Designing a minibinder for a bacterial heavy metal-responsive transcriptional regulator

Target sequence: MSISSSSSTDRAAKGRRDKKARGEARHRIGDVTRLTGLSADTLRYYEKIKLLRPVNRAASGVRVYDERDLSRLGFIQRAKAMNFSLDEIARLLEMREDPQHARDEVRELTHRKLEQVESHMEELDTLRKELNLLINLCRGAEAGCPIIDDLDSKSKRKKPKRS

Starting binder sequence: SEDEEELEELEELSSRMNATYAKAARLIAEAAEEAEATDSPEGAALASALIQQSKQIMTELEILFFLIDPLIDFVRERVRAQQ

Predicted structure:
Amino acid sequence: MSISSSSSTDRAAKGRRDKKARGEARHRIGDVTRLTGLSADTLRYYEKIKLLRPVNRAASGVRVYDERDLSRLGFIQRAKAMNFSLDEIARLLEMREDPQHARDEVRELTHRKLEQVESHMEELDTLRKELNLLINLCRGAEAGCPIIDDLDSKSKRKKPKRS
Amino acid sequence: SEDEEELEELEELSSRMNATYAKAARLIAEAAEEAEATDSPEGAALASALIQQSKQIMTELEILFFLIDPLIDFVRERVRAQQ
């Protein structure tokens, strides 16, 4: 139960209405390219392939991007950075907008990715603990760290040549 | 019910995701402290790599939260409607 100071009469259905306040930040394509680093051609392409919903247009016909468009673009960029293809990203956005029909796929994808992420996290945590042990040994040495001294010695020594 | 069983599964996934996110955030903080304390360029580079990979894990989890949170909300409402 939410701890809202006002009554909890706001239901999810009522709260999904578009409000005029969300539209006060309106951006033209040039602004969006600066904010996102995406080219104007890429933005038009995303709209063409329906990765973005049809972008609003001013009376002049010029594209106007709102906060929802920017939030969606941010998600697309994060997912691309994580090596999701554009087709996969489109599917993710569809799943989010229609949970009823995507529930099995969402659960299956989440299970697979979470297992991979958990395994990766365990590897990083193990590596960090091993390094902590080595660093603590170095801190205990009054004359310096034997591991660091050995590395410096190898990097700066020339091996004598044999005839 | 099927919806109640699904909600338990989704809440367990969310709990595991939160736990892993917290582990990544802790690793970042600890590696940053070690980077400040070490004179070794190799130690600093490794701390930086650990931080970068932990941030990547956090981003992956944020993508998973983006996907799973609406489904959790949807299934919760169905369970509540059944009561």

All structures and binding effects described here are computed predictions, not measurements.

1. How does the A37T variant bind compared with the working design, at this point the starting sequence? It is predicted to bind about as well. A37, on the binder's first helix, only grazes target R139, and threonine finds no lasting partner, so the position seems peripheral. The mutation is dropped.

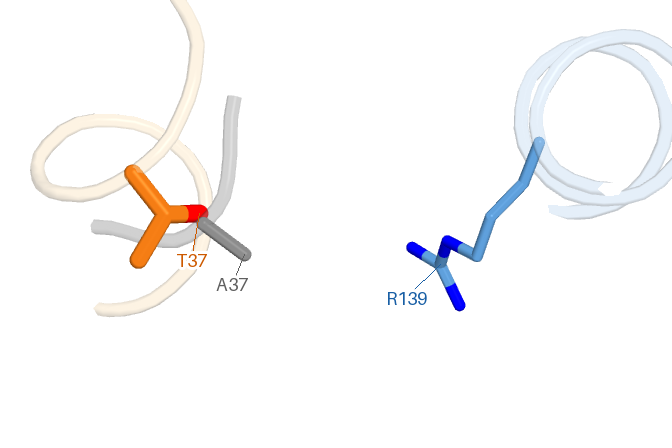
A37T near target R139, with the old side chain gray, the new one orange and target residues blue. These views use one predicted model apiece and draw its polar contacts as dashes; the text goes by what most predictions agree on, which may be fewer bonds.

2. What do L13V in the first helix and P70E in the second do to affinity? Predicted affinity falls. The shorter valine hardly reaches target T110 and H111, where leucine rested. Glutamate replaces proline's packing against target R96 with a salt bridge, but binder F66 loses its backbone hydrogen bond to that arginine. Either mutation could be responsible, and neither is kept.

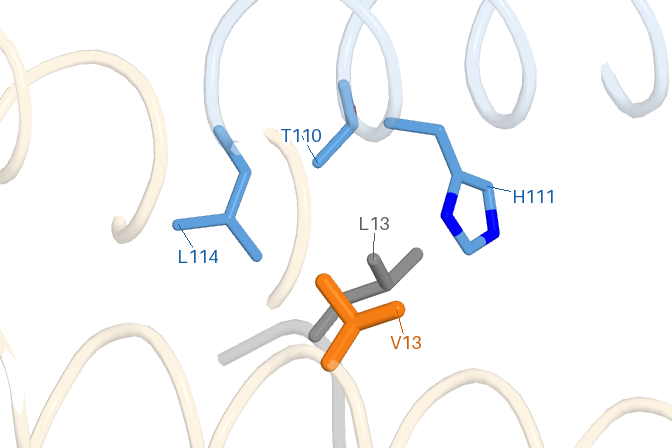
L13V with target T110, H111 and L114.

3. Does a variant with L27M and E60M, one in each helix, outperform the working design? Yes, it is predicted to bind better. M27 keeps leucine's contacts with target M121, L124 and R128 and adds D125. M60 touches target F84 as well as M82 and V117, greasy neighbors that plausibly suit methionine better than a charged glutamate. The credit cannot be divided, and both mutations enter the working design.

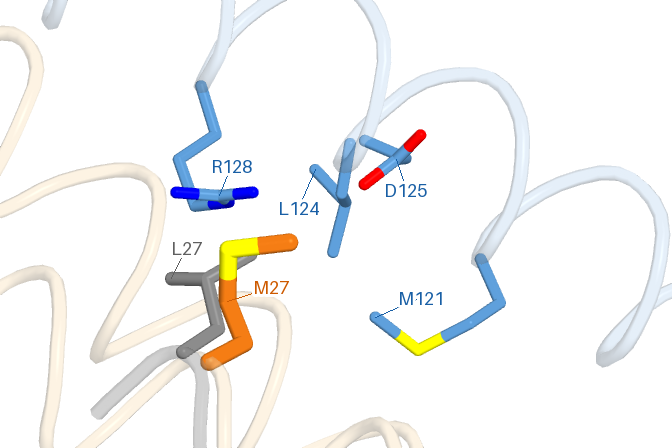
L27M with target M121, L124, D125 and R128.

4. Is binding tighter or looser after I63F? Looser, by prediction. In the second helix, I63 nestles among target F75, A79, M82, F84 and R78. Phenylalanine reaches L92 but gives up R78, suggesting that a ring sits differently in this largely nonpolar pocket and fits it less well. Isoleucine stays.

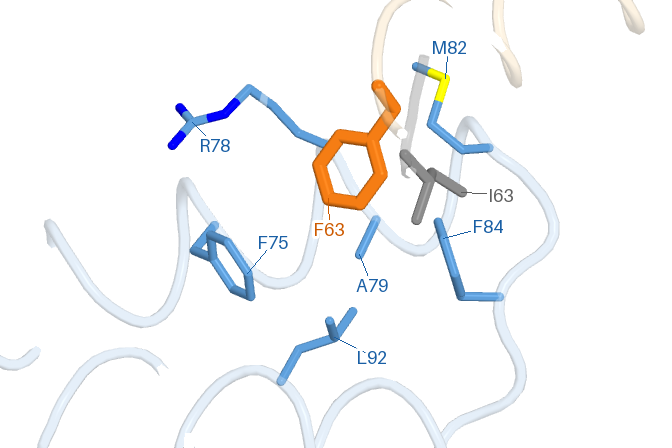
I63F with target F75, R78, A79, M82, F84 and L92.

5. How does the L61R variant compare with the working design? Its modelled binding is much the same. Arginine gives up the contact that this second-helix leucine made with target V117. Meanwhile the first helix gains packing around binder T20, Y21 and A24 and loses contacts at D3, E9 and L13. These shifts may cancel out, and L61 is retained.

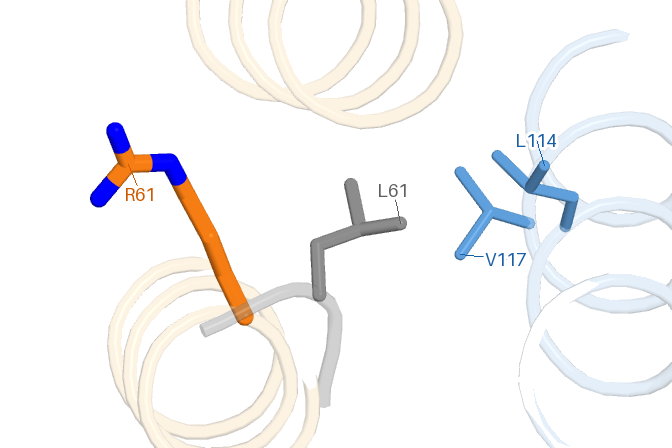
L61R with target L114 and V117.

6. How does affinity respond to I63E? Predicted affinity falls sharply. Of the target pocket that held isoleucine, glutamate touches only M82, and binder T59 and M60 both slip off that methionine. A carboxylate is costly to remove from water and probably gets little in return here. The mutation is discarded.

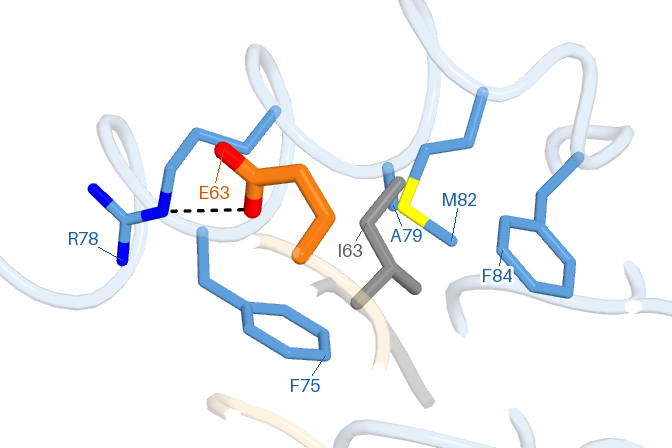
I63E with target F75, R78, A79, M82 and F84.

7. Do A37E and F74D together improve on the working design? No, predicted performance is on par. Glutamate at 37 has no stable partner, even with target R139 nearby. Late in the second helix, F74 leans on target Q100, whereas aspartate only skims P99 and Q100. The ring appears dispensable, at least in this pairing, but neither mutation is adopted.

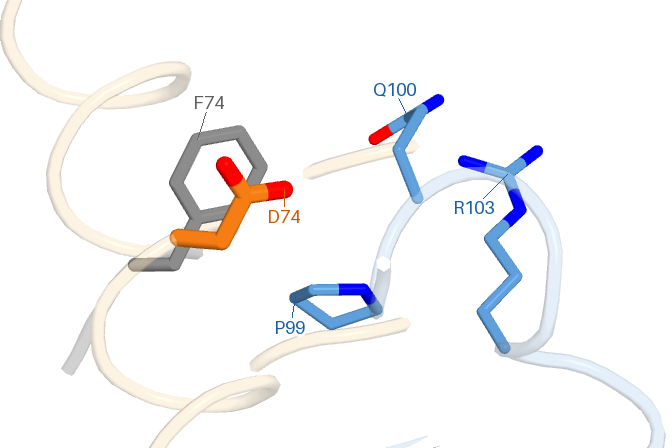
F74D with target P99, Q100 and R103.

8. Does L67K tighten or loosen binding? It is expected to loosen it. L67, in the second helix, lies against target L92 and M95. Lysine keeps L92 and trades M95 for F75 and L93, which puts a charge among hydrophobic side chains. Binder F66 also loses its packing with target R96. Leucine seems the better match and remains.

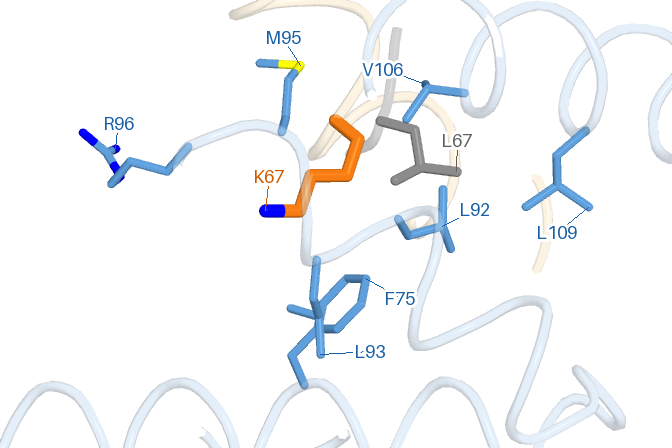
L67K with target F75, L92, L93, M95, R96, V106 and L109.

9. How well does the I63D variant bind next to the working design? It is predicted to bind far more weakly. Aspartate forms a salt bridge with target R78 but abandons F75, A79, M82 and F84, and binder M60 loses F84 too. The ion pair apparently cannot repay the lost hydrophobic packing, so I63 stays.

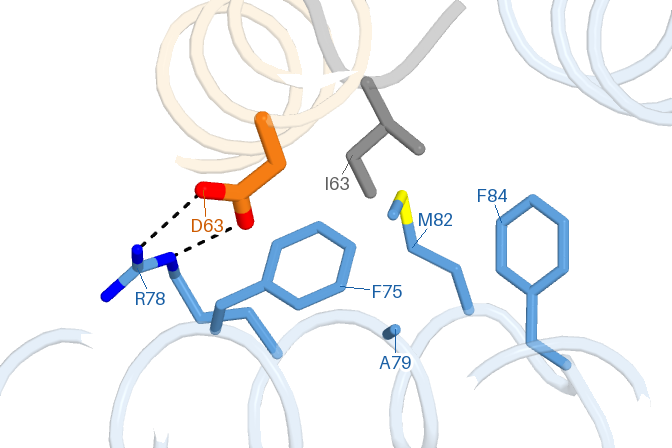
I63D with target F75, R78, A79, M82 and F84.

10. What happens to affinity with E30K and I63Y? Computed affinity falls. In the first helix, lysine turns a salt bridge with target R128 into a meeting of positive charges. Tyrosine touches only target F84 and L92, and binder M60 comes away from M82 and F84. Both look unfavorable, though their effects cannot be separated, and both are dropped.

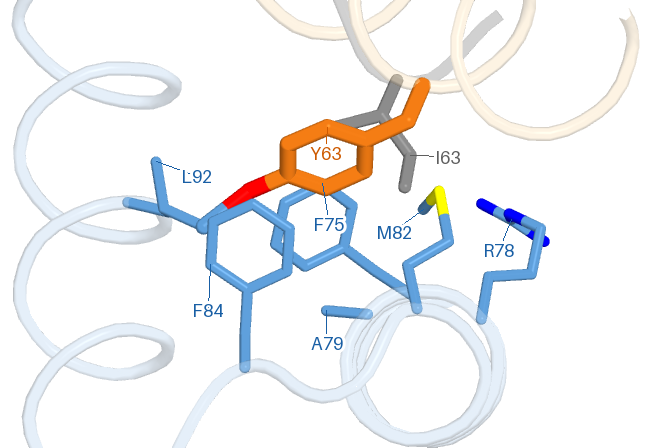
I63Y with target F75, R78, A79, M82, F84 and L92.

11. Does I63L beat the working design? No, the two are predicted to be about level. Leucine meets the same target residues as isoleucine: F75, R78, A79, M82 and F84. This suggests that the pocket wants an aliphatic side chain of this size and cares less where it branches. With nothing gained, isoleucine is kept.

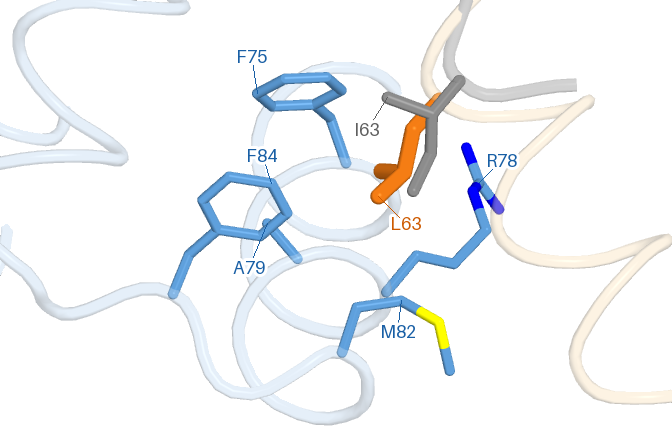
I63L with target F75, R78, A79, M82 and F84.

12. Is the interaction tighter or looser with L67F? The prediction is looser. Like lysine, phenylalanine holds on to target L92 and picks up F75 while losing M95. Since an uncharged replacement also does worse, leucine's shape probably matters here as well as its hydrophobicity. L67 stays.

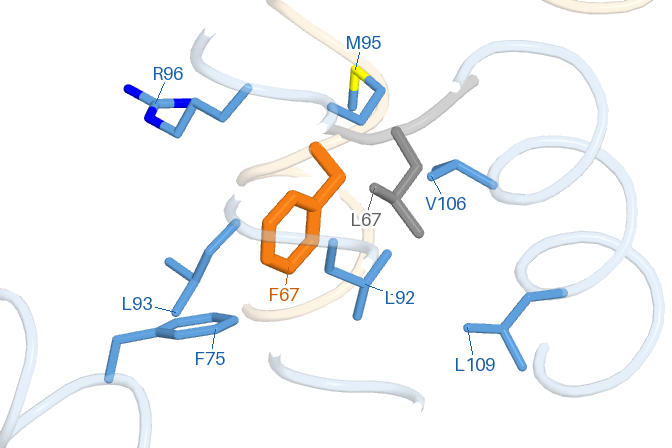
L67F with target F75, L92, L93, M95, R96, V106 and L109.

13. How does the F66Y variant bind relative to the working design? It is predicted to bind more tightly. The ring, on the second helix, still lies against target F75 and R96, and the position regains a backbone hydrogen bond with R96 seen in the starting design. The added hydroxyl may settle the ring on this partly polar surface, though the contacts show no specific role for it. Y66 joins the working design.

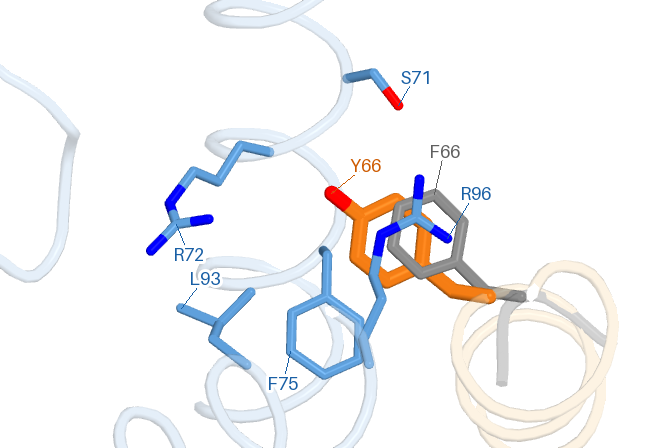
F66Y with target S71, R72, F75, L93 and R96.

14. What change in affinity follows L13M and E34Q, both in the first helix? Predicted affinity holds steady. Methionine extends leucine's contact with target H111 to T110 and L114. Glutamine stays against target L131 and I135 and adds a hydrogen bond to N132. Binder E9 loses its hydrogen bond to H111, perhaps offsetting these gains. Neither mutation is carried forward.

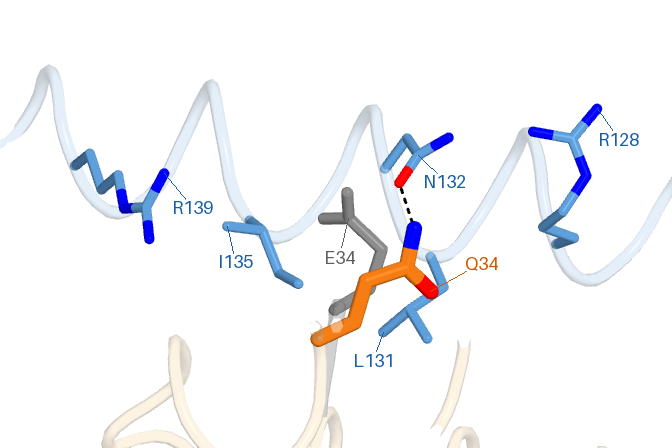
E34Q with target R128, L131, N132, I135 and R139.

15. Does the variant with E9Y and I63N outperform the working design? No, it is predicted to do far worse. Early in the first helix, tyrosine rests on target R107 but forfeits glutamate's salt bridge there and its hydrogen bond to H111. Asparagine hydrogen-bonds to target R78 and keeps M82 while losing F75 and A79. Binder Y66 and P70 also lose contacts with target R96. The result echoes the acidic replacements at 63, but E9Y may share the blame. Both are discarded.

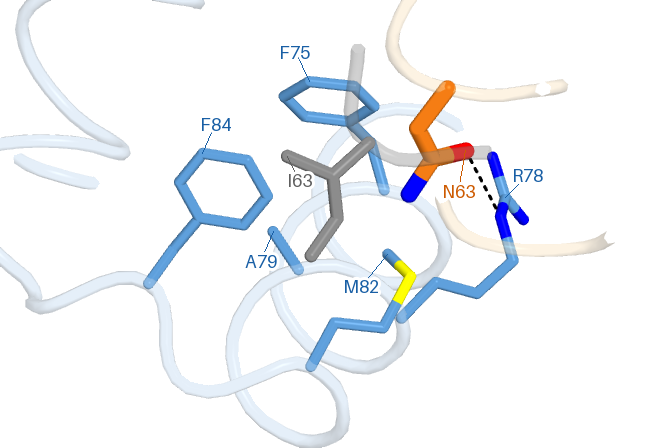
I63N with target F75, R78, A79, M82 and F84.

16. Do E6Y and A24V, both in the first helix, make binding tighter or looser? Looser, as modelled. Tyrosine lies along target R103 and R107 and hydrogen-bonds to the R103 backbone, but glutamate's salt bridges to both are gone. Valine sits more firmly against target M121 than alanine did. Lost charge pairing is a plausible cause, although neither mutation is tested alone. Neither is kept.

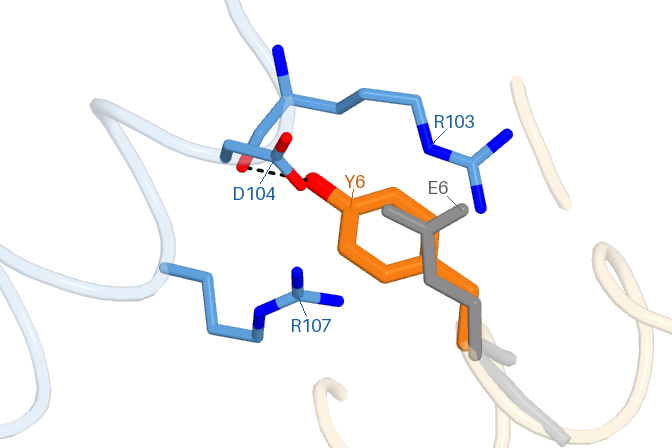
E6Y with target R103, D104 and R107.

17. How does the T20M variant compare with the working design? Predicted binding is essentially unchanged. Midway along the first helix, threonine touches target M121, and the longer methionine also reaches E118. Brushing a charged surface residue probably buries little more hydrophobic area. T20 remains.

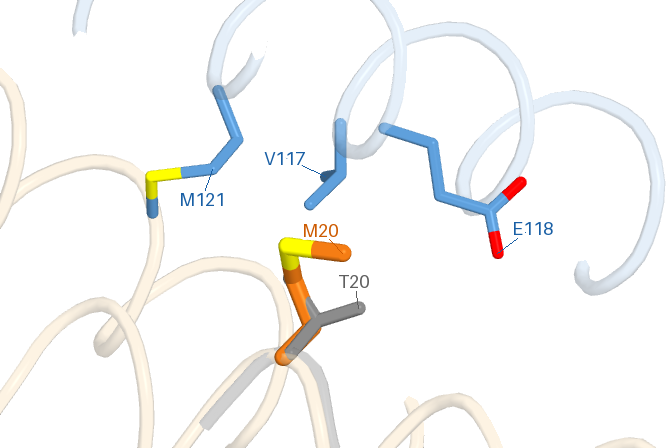
T20M with target V117, E118 and M121.

18. What do I68L and F74Y, both in the second helix, do to affinity? Predicted affinity stays about the same. Leucine settles against target T110, where isoleucine only skimmed V106 and T110. Tyrosine meets target P99 and Q100 just as phenylalanine did. These conservative swaps seem to alter little, and neither is adopted.

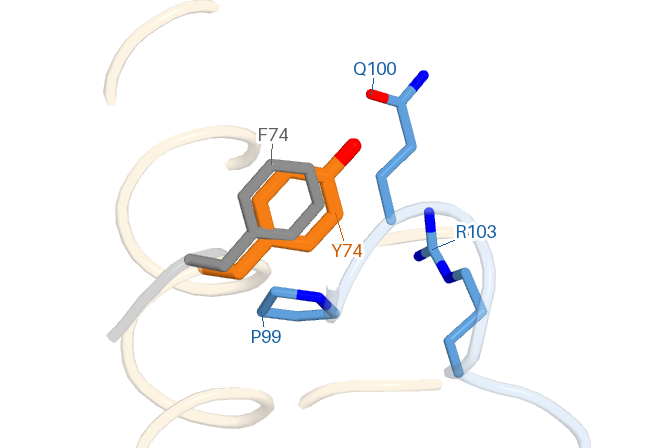
F74Y with target P99, Q100 and R103.

Which design comes out best overall? It is the one carrying L27M, E60M and F66Y, which has a confidently modelled interface and is predicted to bind far better than the starting design.

Final binder sequence: SEDEEELEELEELSSRMNATYAKAARMIAEAAEEAEATDSPEGAALASALIQQSKQIMTMLEILFYLIDPLIDFVRERVRAQQ

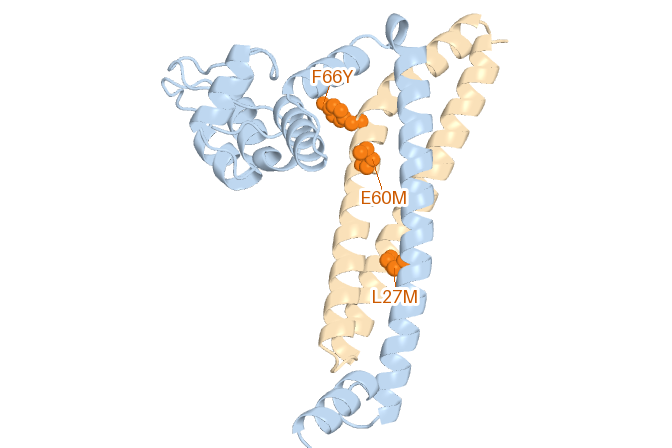
The final complex, with the target pale blue, the binder pale orange and side chains that differ from the start as orange spheres.

What does this target want from a binder? The predictions favor a hydrophobic second helix with closely fitted side chains. Binder position 63 does best with isoleucine or leucine against target F75, A79 and M82, and position 67 with leucine against target L92. Tyrosine is preferred to phenylalanine at 66, beside target F75 and R96. Methionines are favored as a pair at 60, against target M82, F84 and V117, and at 27, along target M121 to R128.

On the first helix, the predictions favor keeping binder E6, E9 and E30 opposite target R103, R107 and R128, although each was only replaced alongside another mutation. Binder positions 20, 37, 61 and 74 look more forgiving. The changes to avoid are acidic, polar or aromatic residues at 63, lysine or phenylalanine at 67, and in general giving up well-fitted hydrophobic packing for a salt bridge or hydrogen bond.